Designing a minibinder against a DUF3888 protein

The target is a DUF3888 domain-containing protein from Bacillales. Its binding site is a mostly helical surface bordered by loops, mixing nonpolar and polar side chains.

Target sequence: MSFMTGLQSENPKQTVELWILGVENRSGAVQYALLSPSLQRQTKKQFEKRGWNTGQSSPWVENFRITKVEKISDEKIKFTITYDLRSSYKNFGTGQKEITLGKNPATGKRTWFITKIVTKYKEFEGVTPAETVIK

The starting binder has 76 residues and meets the target mainly through two helices: MKKKKLKFLSPKALNFIYSLVYRARERIEDEIDDDDDDDDDEEELRKMLQNLQQFIKKFKKKAKKLKKERKKKKKQ

Co-folded model of the target and the binder:
Amino acid sequence: MSFMTGLQSENPKQTVELWILGVENRSGAVQYALLSPSLQRQTKKQFEKRGWNTGQSSPWVENFRITKVEKISDEKIKFTITYDLRSSYKNFGTGQKEITLGKNPATGKRTWFITKIVTKYKEFEGVTPAETVIK
Amino acid sequence: MKKKKLKFLSPKALNFIYSLVYRARERIEDEIDDDDDDDDDEEELRKMLQNLQQFIKKFKKKAKKLKKERKKKKKQ
Repeated sequence: MSFMTGLQSENPKQTVELWILGVENRSGAVQYALLSPSLQRQTKKQFEKRGWNTGQSSPWVENFRITKVEKISDEKIKFTITYDLRSSYKNFGTGQKEITLGKNPATGKRTWFITKIVTKYKEFEGVTPAETVIK
Repeated sequence: MKKKKLKFLSPKALNFIYSLVYRARERIEDEIDDDDDDDDDEEELRKMLQNLQQFIKKFKKKAKKLKKERKKKKKQ
């Protein structure tokens, strides 16, 4: 599992950006690699069940934007991202996720991983195994 | 469909991401080549490796596209 933490960045924004790229490219392996060990243990079987692929043909997500960055502490930061939910015939509106990052708890504390993802909008939205959906 | 998603990733950030994903691939390959452990874990690691390889391919394609767009804008 140490190889999976190699994708986590010392810049927390880069960790979030790589996660977004994982979602856009339907890569469960990239998304999984950015999760805390606890969240990895909680989600591994769901990623395996999907064959490490995520996402769906419709509605899809695009045009991600980071709209808010909240430094909660030196070891905890929360990003709010928004994006468009689209199909070929309909705009389902703007989706929102809140992504919380923590520092790796190993000695050094040099990289950031994702500890929680809360997704506010759920209208046929395809979510990844690490996301908690709220209304 | 012109998106600005990769524009907030600098060329340095793109190259850094490439190196991280490439290193993850090598580590998975090393775990697969580990002594004689032929079980379900190896099969799952190979699926993850395949998924990472597909991601690298897609990411390189997007990066090439952005590089071409930059060259066009400079010529104008």

All structures here, and all verdicts on whether binding rises, falls or holds, are computed rather than measured. Each round modifies the baseline, the best design so far. Residues belong to the binder unless marked as the target's.

Round 1 changes Val21 to Ile on the first helix, and Phe55 to Leu and Lys58 to Gln on the second. Val21 touches target Leu7, Phe55 lies against target Leu21, Asn25, Ser27 and Val30, and Lys58 hydrogen-bonds to target Asn25's backbone. The set is expected to reduce affinity sharply. No reliable pose emerges; perhaps leucine cannot cover the ring's patch.

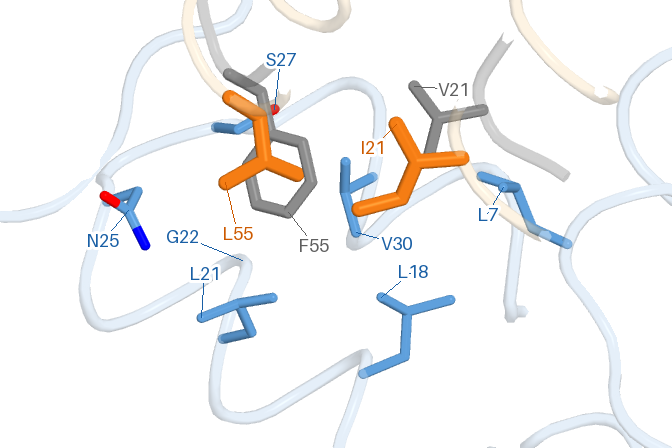
Phe55 to Leu and Val21 to Ile near target Leu7, Leu21 and Val30, with old side chains gray, new ones orange and target residues blue. Dashes in these pictures mark polar contacts in a single prediction; the discussion ignores those that don't recur across predictions.

Round 2 changes Lys3 to Ser and Leu6 to Phe, neither in steady contact in the opening loop, and Glu31 to Ala, where the glutamate touches target Phe3. Predicted affinity stays about level. Ser3 meets target Arg65 and Phe6 meets target Glu17, Ile20 and Phe64, but Ala31 and Lys5 lose contact, so gains may offset losses. The baseline stands.

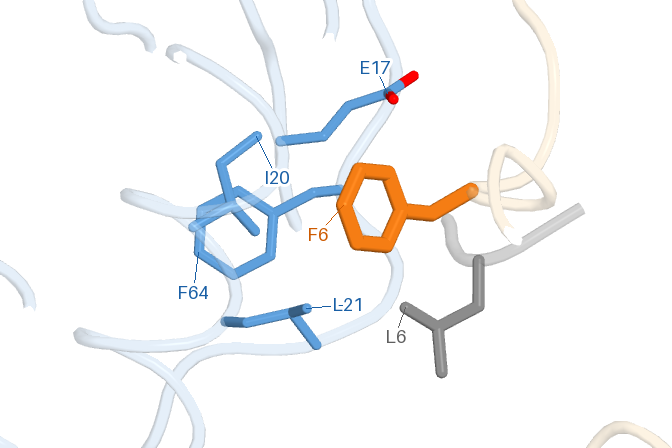
Leu6 to Phe beside target Glu17, Ile20 and Phe64.

Round 3 changes Arg27 to Glu, Glu44 to Asn and Asn51 to Gln. Arg27 touches target Ser2 and Phe3, and Glu44 target Glu48 and Trp52. Asn51, on the second helix, hydrogen-bonds to target Ser27, Ala29, Trp52 and Asn53. Affinity is expected to fall. The pose is uncertain, but a longer amide could misalign that network.

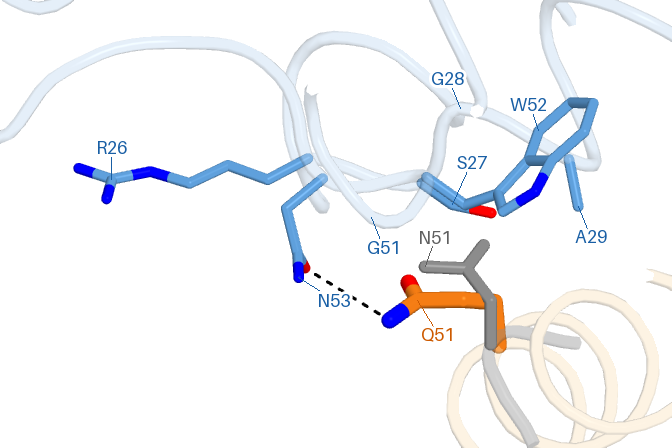
Asn51 to Gln among target Ser27, Ala29, Trp52 and Asn53.

Round 4 changes Ala13 to Gly at a first-helix position without steady contact. Little change in affinity is expected. Glycine makes no contact either, and the baseline is retained.

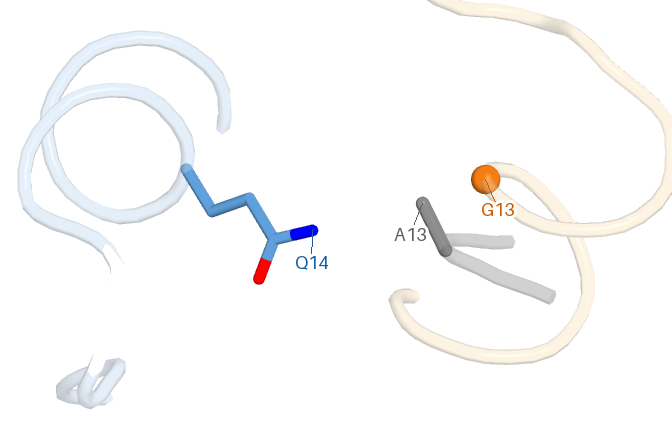
Ala13 to Gly near target Gln14.

Round 5 changes Leu9 to Ile, Asn51 to Gln and Lys62 to Tyr. Leu9 rests on target Glu17, Asn51 holds its network, and Lys62 grazes target Glu24. This is expected to reduce affinity. Placement is again uncertain, and Gln51, shared with round 3, becomes a suspect.

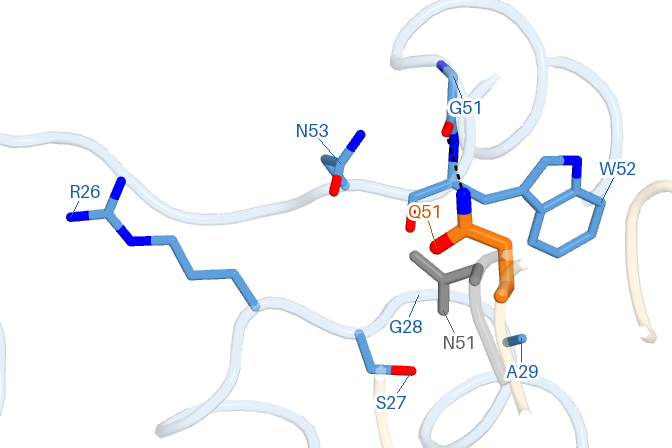
Asn51 to Gln beside target Ser27 and Asn53.

Round 6 changes Met1 to Asn, Tyr18 to Leu and Lys62 to Arg. Only Lys62 reaches the target, brushing its Glu24. The combination is expected to enhance affinity and becomes the baseline. Asn1 meets target Trp60, Arg62 skims target Glu24 and Asn25, and Leu6 gains target Leu21, while Leu18 has no steady contact. No single replacement can be credited.

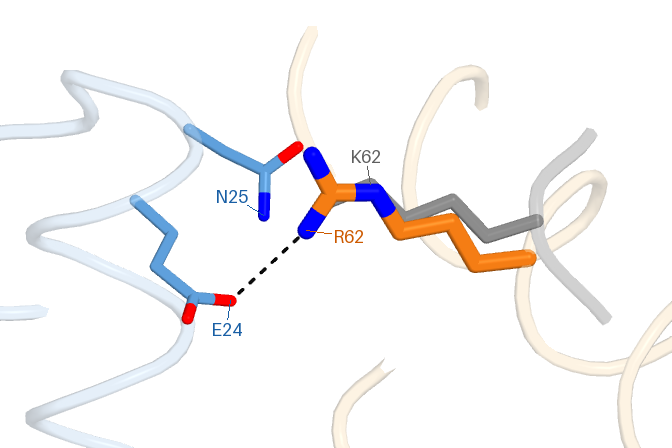
Lys62 to Arg near target Glu24 and Asn25.

Round 7 changes Leu9 to Ile, Arg23 to Glu and Asn51 to Glu. Leu9 touches target Glu17, Arg23 has no steady partner, and Asn51 keeps its hydrogen bonds. A large loss of affinity is predicted. The pose is unreliable, but glutamate, unlike asparagine, cannot donate side-chain hydrogen bonds.

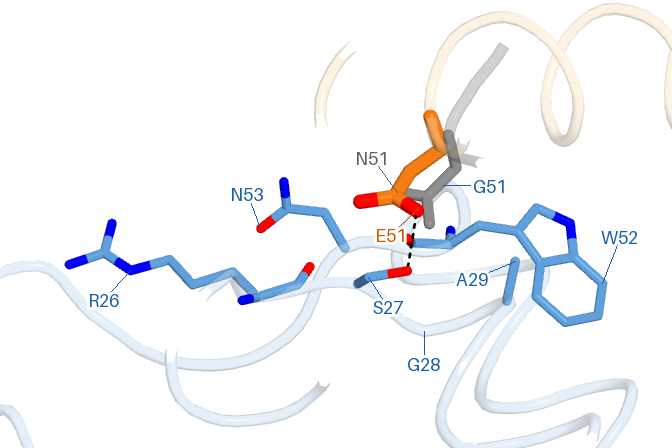
Asn51 to Glu among target Ser27, Trp52 and Asn53.

Round 8 changes Glu44 to Gln on the second helix. The glutamate hydrogen-bonds to target Trp52 but sits against the like-charged target Glu48. This replacement is expected to enhance affinity and is carried forward. Gln44 keeps both contacts, so relief of repulsion is the likely reason, despite some packing lost elsewhere.

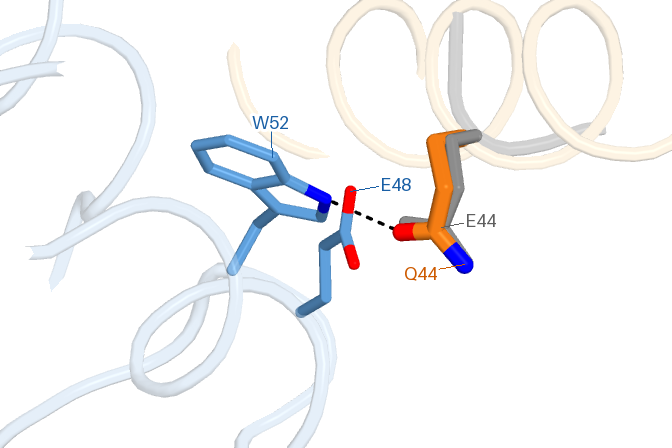
Glu44 to Gln beside target Glu48 and Trp52.

Round 9 changes Phe16 to Thr, Leu45 to Trp and Phe55 to Ile. Phe16, on the first helix, touches target Gln14, Leu45 now lacks steady contact, and Phe55 covers its patch. Expected affinity drops steeply. There is no trustworthy pose, though losing two aromatic rings could remove much packing.

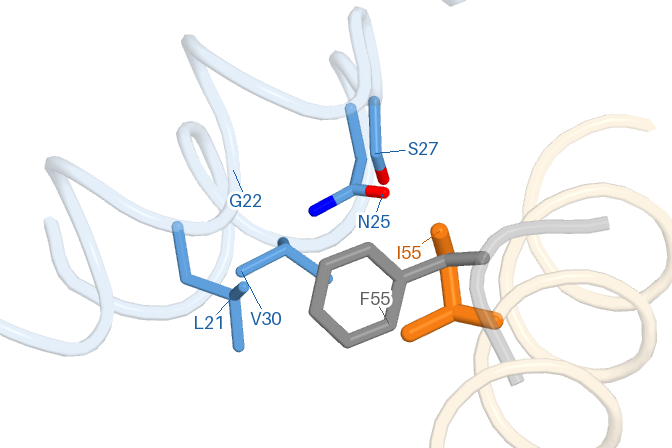
Phe55 to Ile near target Leu21, Asn25 and Val30.

Round 10 changes Phe16 to Tyr, Gln44 to Arg and Met48 to Thr. Phe16 touches target Gln14, Gln44 target Glu48 and Trp52, and Met48 target Phe3, Tyr32 and Trp52. Together they are expected to reduce affinity greatly. The binder cannot be placed reliably; threonine may be too short for methionine's aromatic neighbours.

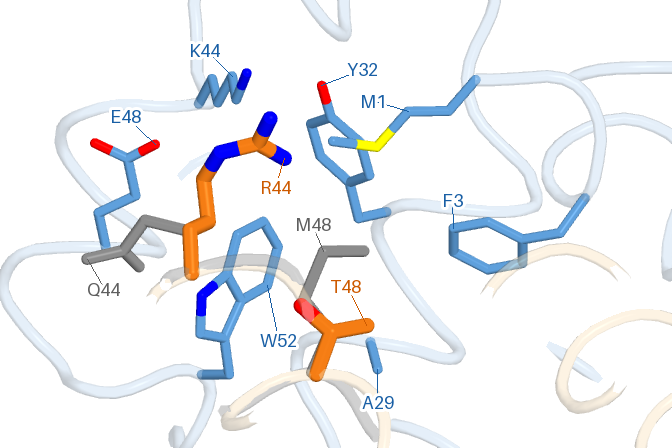
Met48 to Thr and Gln44 to Arg near target Tyr32, Glu48 and Trp52.

Round 11 changes Phe16 to Tyr, Leu52 to Phe and Phe59 to Glu. Phe16 touches target Gln14, while on the second helix Leu52 grazes target Ala29 and Val30 and Phe59 rests on target Leu21. Predicted affinity rises, giving a new baseline. The binder shifts: Tyr16 lies against target Gln8, Ser9 and Leu18, Phe52 meets target Val30, and Glu59 hydrogen-bonds to target Asn25. Ile17 moves onto target Val30 and Leu34. The new seating may explain the gain, and Tyr16 now looks an unlikely cause of round 10's result.

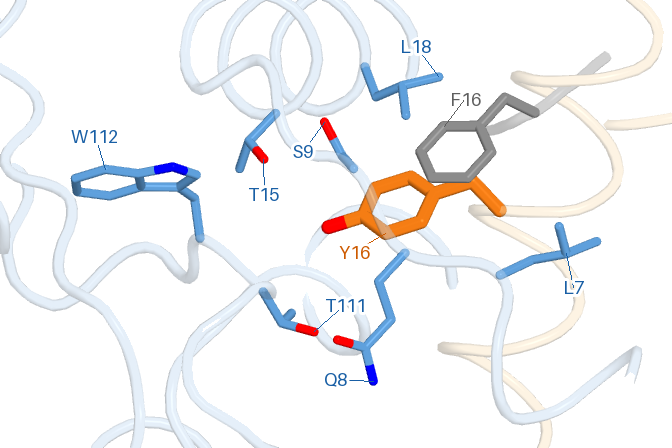
Phe16 to Tyr near target Gln8, Ser9 and Leu18.

Round 12 changes Lys4 to Asn, Lys5 to Gln and Leu6 to Val in the opening loop. The lysines graze target Phe64 and Asn63, and Leu6 touches target Glu17. The trio is expected to enhance affinity and is kept. None of the new residues makes steady contact, so contacts do not explain the gain.

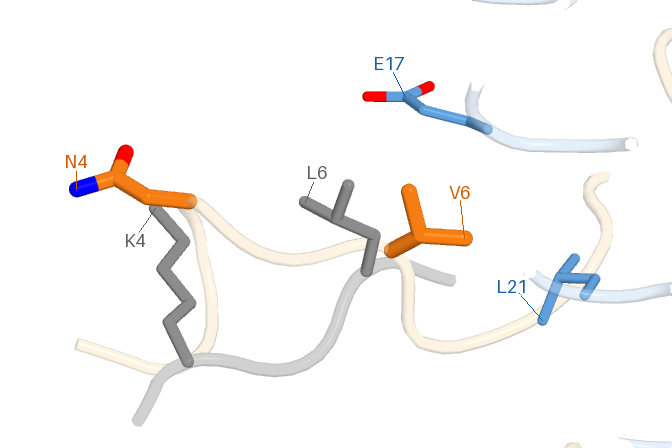
Leu6 to Val and Lys4 to Asn near target Glu17 and Leu21.

Round 13 changes Ala13 to Gly, Ile17 to Val and Arg27 to Lys along the first helix. Ala13 brushes target Gln14, Ile17 sits against target Leu18, Val30 and Leu34, and Arg27 now touches target Pro37 and hydrogen-bonds to target Gln40. Much weaker binding is predicted. No dependable pose results. Gly13 was tolerated earlier, so the shorter side chains at 17 and 27 are likelier causes.

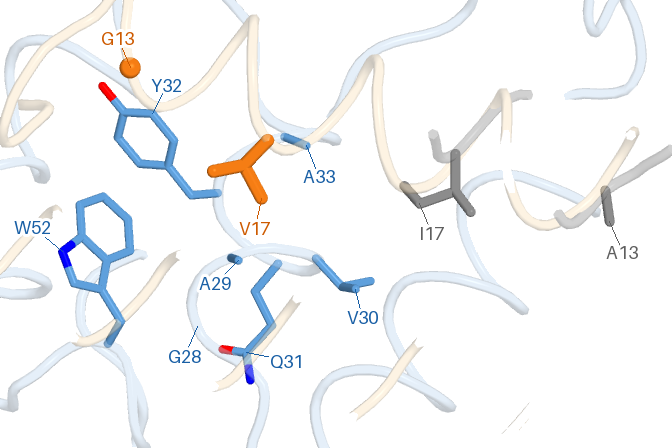
Ile17 to Val and Ala13 to Gly, with target Val30, Tyr32 and Ala33.

Round 14 changes Lys12 to Ile, Ile17 to Asn and Glu31 to Arg. Lys12 has no steady partner, Ile17 occupies its nonpolar patch, and Glu31 skims target Arg41. These are expected to reduce affinity severely. The pose is doubtful, but an amide would suit that patch poorly, and Arg31 could repel target Arg41.

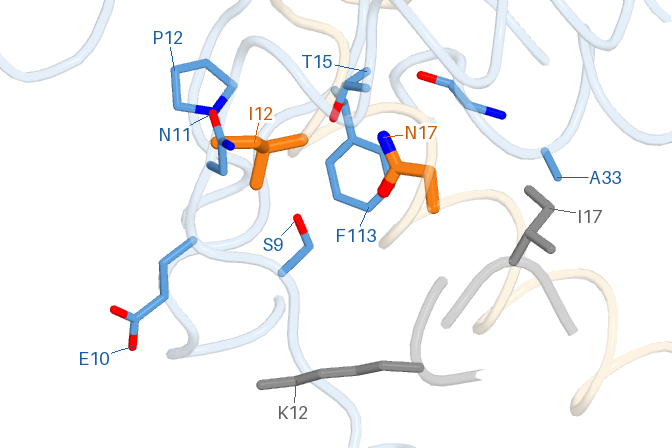
Ile17 to Asn and Lys12 to Ile, with target Ala33, Leu34 and Phe113.

Round 15 changes Tyr16 to His, Arg27 to Trp and Lys58 to His. Tyr16 contacts target Gln8, Ser9 and Leu18, Arg27 target Pro37 and Gln40, and Lys58 target Asn25. Predicted affinity falls a long way. In a shifted pose, His16 hydrogen-bonds to target Gly6's backbone, Trp27 meets target Phe3, and His58 only grazes target Asn25. Ile17 leaves target Val30 and Leu34, a loss that new backbone bonds from the opening loop apparently cannot repay.

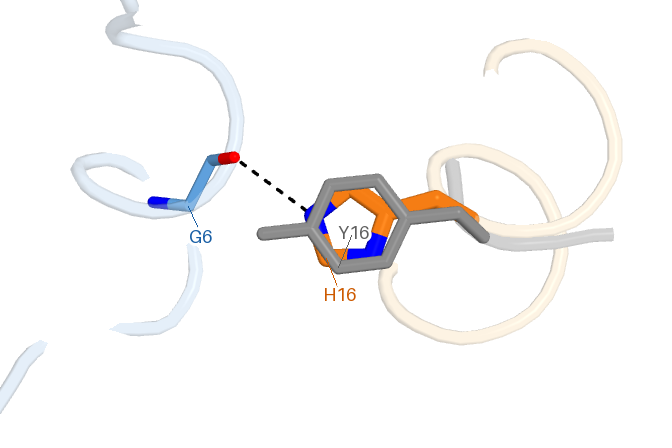
Tyr16 to His beside target Gly6.

Round 16 changes Tyr16 to Trp, Gln44 to Arg and Arg62 to His. Tyr16 holds the same contacts, Gln44 touches target Glu48 and Trp52, and Arg62 brushes target Leu21. The expected loss of affinity is large. No convincing pose appears. Arg44 also featured in round 10, suggesting that opposite charge may not suffice beside target Glu48.

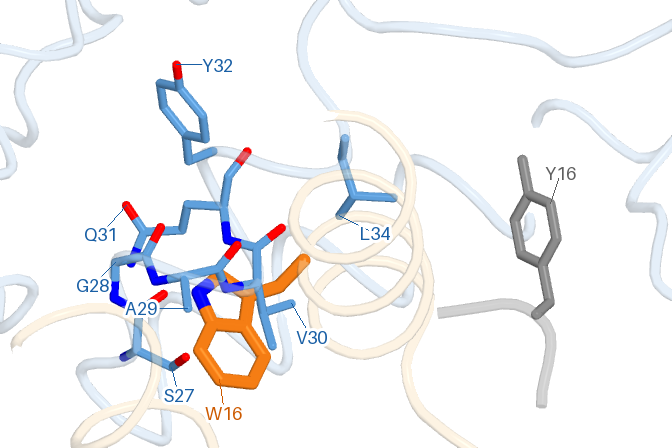
Tyr16 to Trp, with target Ala29, Val30 and Leu34.

Round 17 changes Glu31 to His, Phe55 to Val and Arg62 to Ala. Glu31 and Arg62 lightly touch target Arg41 and Leu21, while Phe55 spans its patch. This is expected to reduce affinity heavily. The pose is unresolved, as with every smaller residue tried at 55, though none was tested alone.

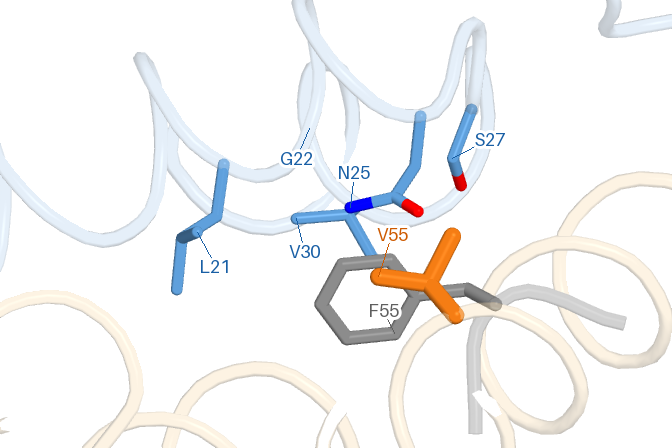
Phe55 to Val near target Leu21, Ser27 and Val30.

Round 18 changes only Asn51 to Glu. The asparagine hydrogen-bonds to target Ser27 and Asn53 and to the backbone of target Gly28, Ala29 and Trp52. Affinity is expected to decline sharply. Glu51 keeps the bonds to target Ser27 and Ala29 but loses the others. Since glutamine also fared poorly, side-chain length probably matters alongside hydrogen-bond donation.

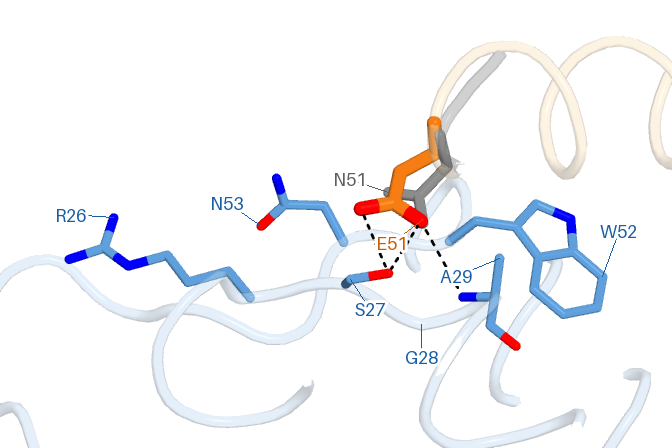
Asn51 to Glu among target Ser27, Gly28, Ala29, Trp52 and Asn53.

The best design combines the replacements from rounds 6, 8, 11 and 12. Its interface is confidently modelled, and its predicted affinity far exceeds that of the start.

Final sequence: NKKNQVKFLSPKALNYILSLVYRARERIEDEIDDDDDDDDDEEQLRKMLQNFQQFIKKEKKRAKKLKKERKKKKKQ

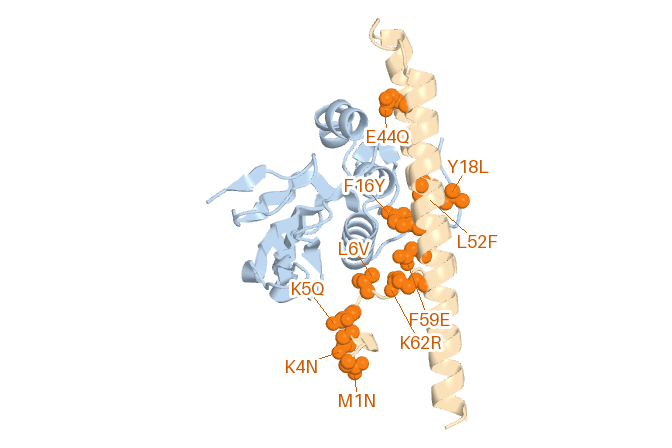
The final complex, with the target pale blue, the binder pale orange and side chains that differ from the start as orange spheres.

The predictions favor a short amide, Asn51, among the target's Ser27, Trp52 and Asn53, and neutral Gln44 beside target Glu48. Single replacements support both choices.

Evidence from grouped changes favors aromatic Phe55 over target Leu21 and Val30, nonpolar Ile17 against target Leu18, Val30 and Leu34, and long Met48 against target Trp52, with Tyr16 and Phe52 adding packing. Around these, Arg27 hydrogen-bonds to target Gln40, and Lys58 and Glu59 to target Asn25. The predictions argue against lengthening or charging position 51, placing glutamate or arginine at 44, and shrinking 17, 48 or 55, while the opening loop tolerates considerable change.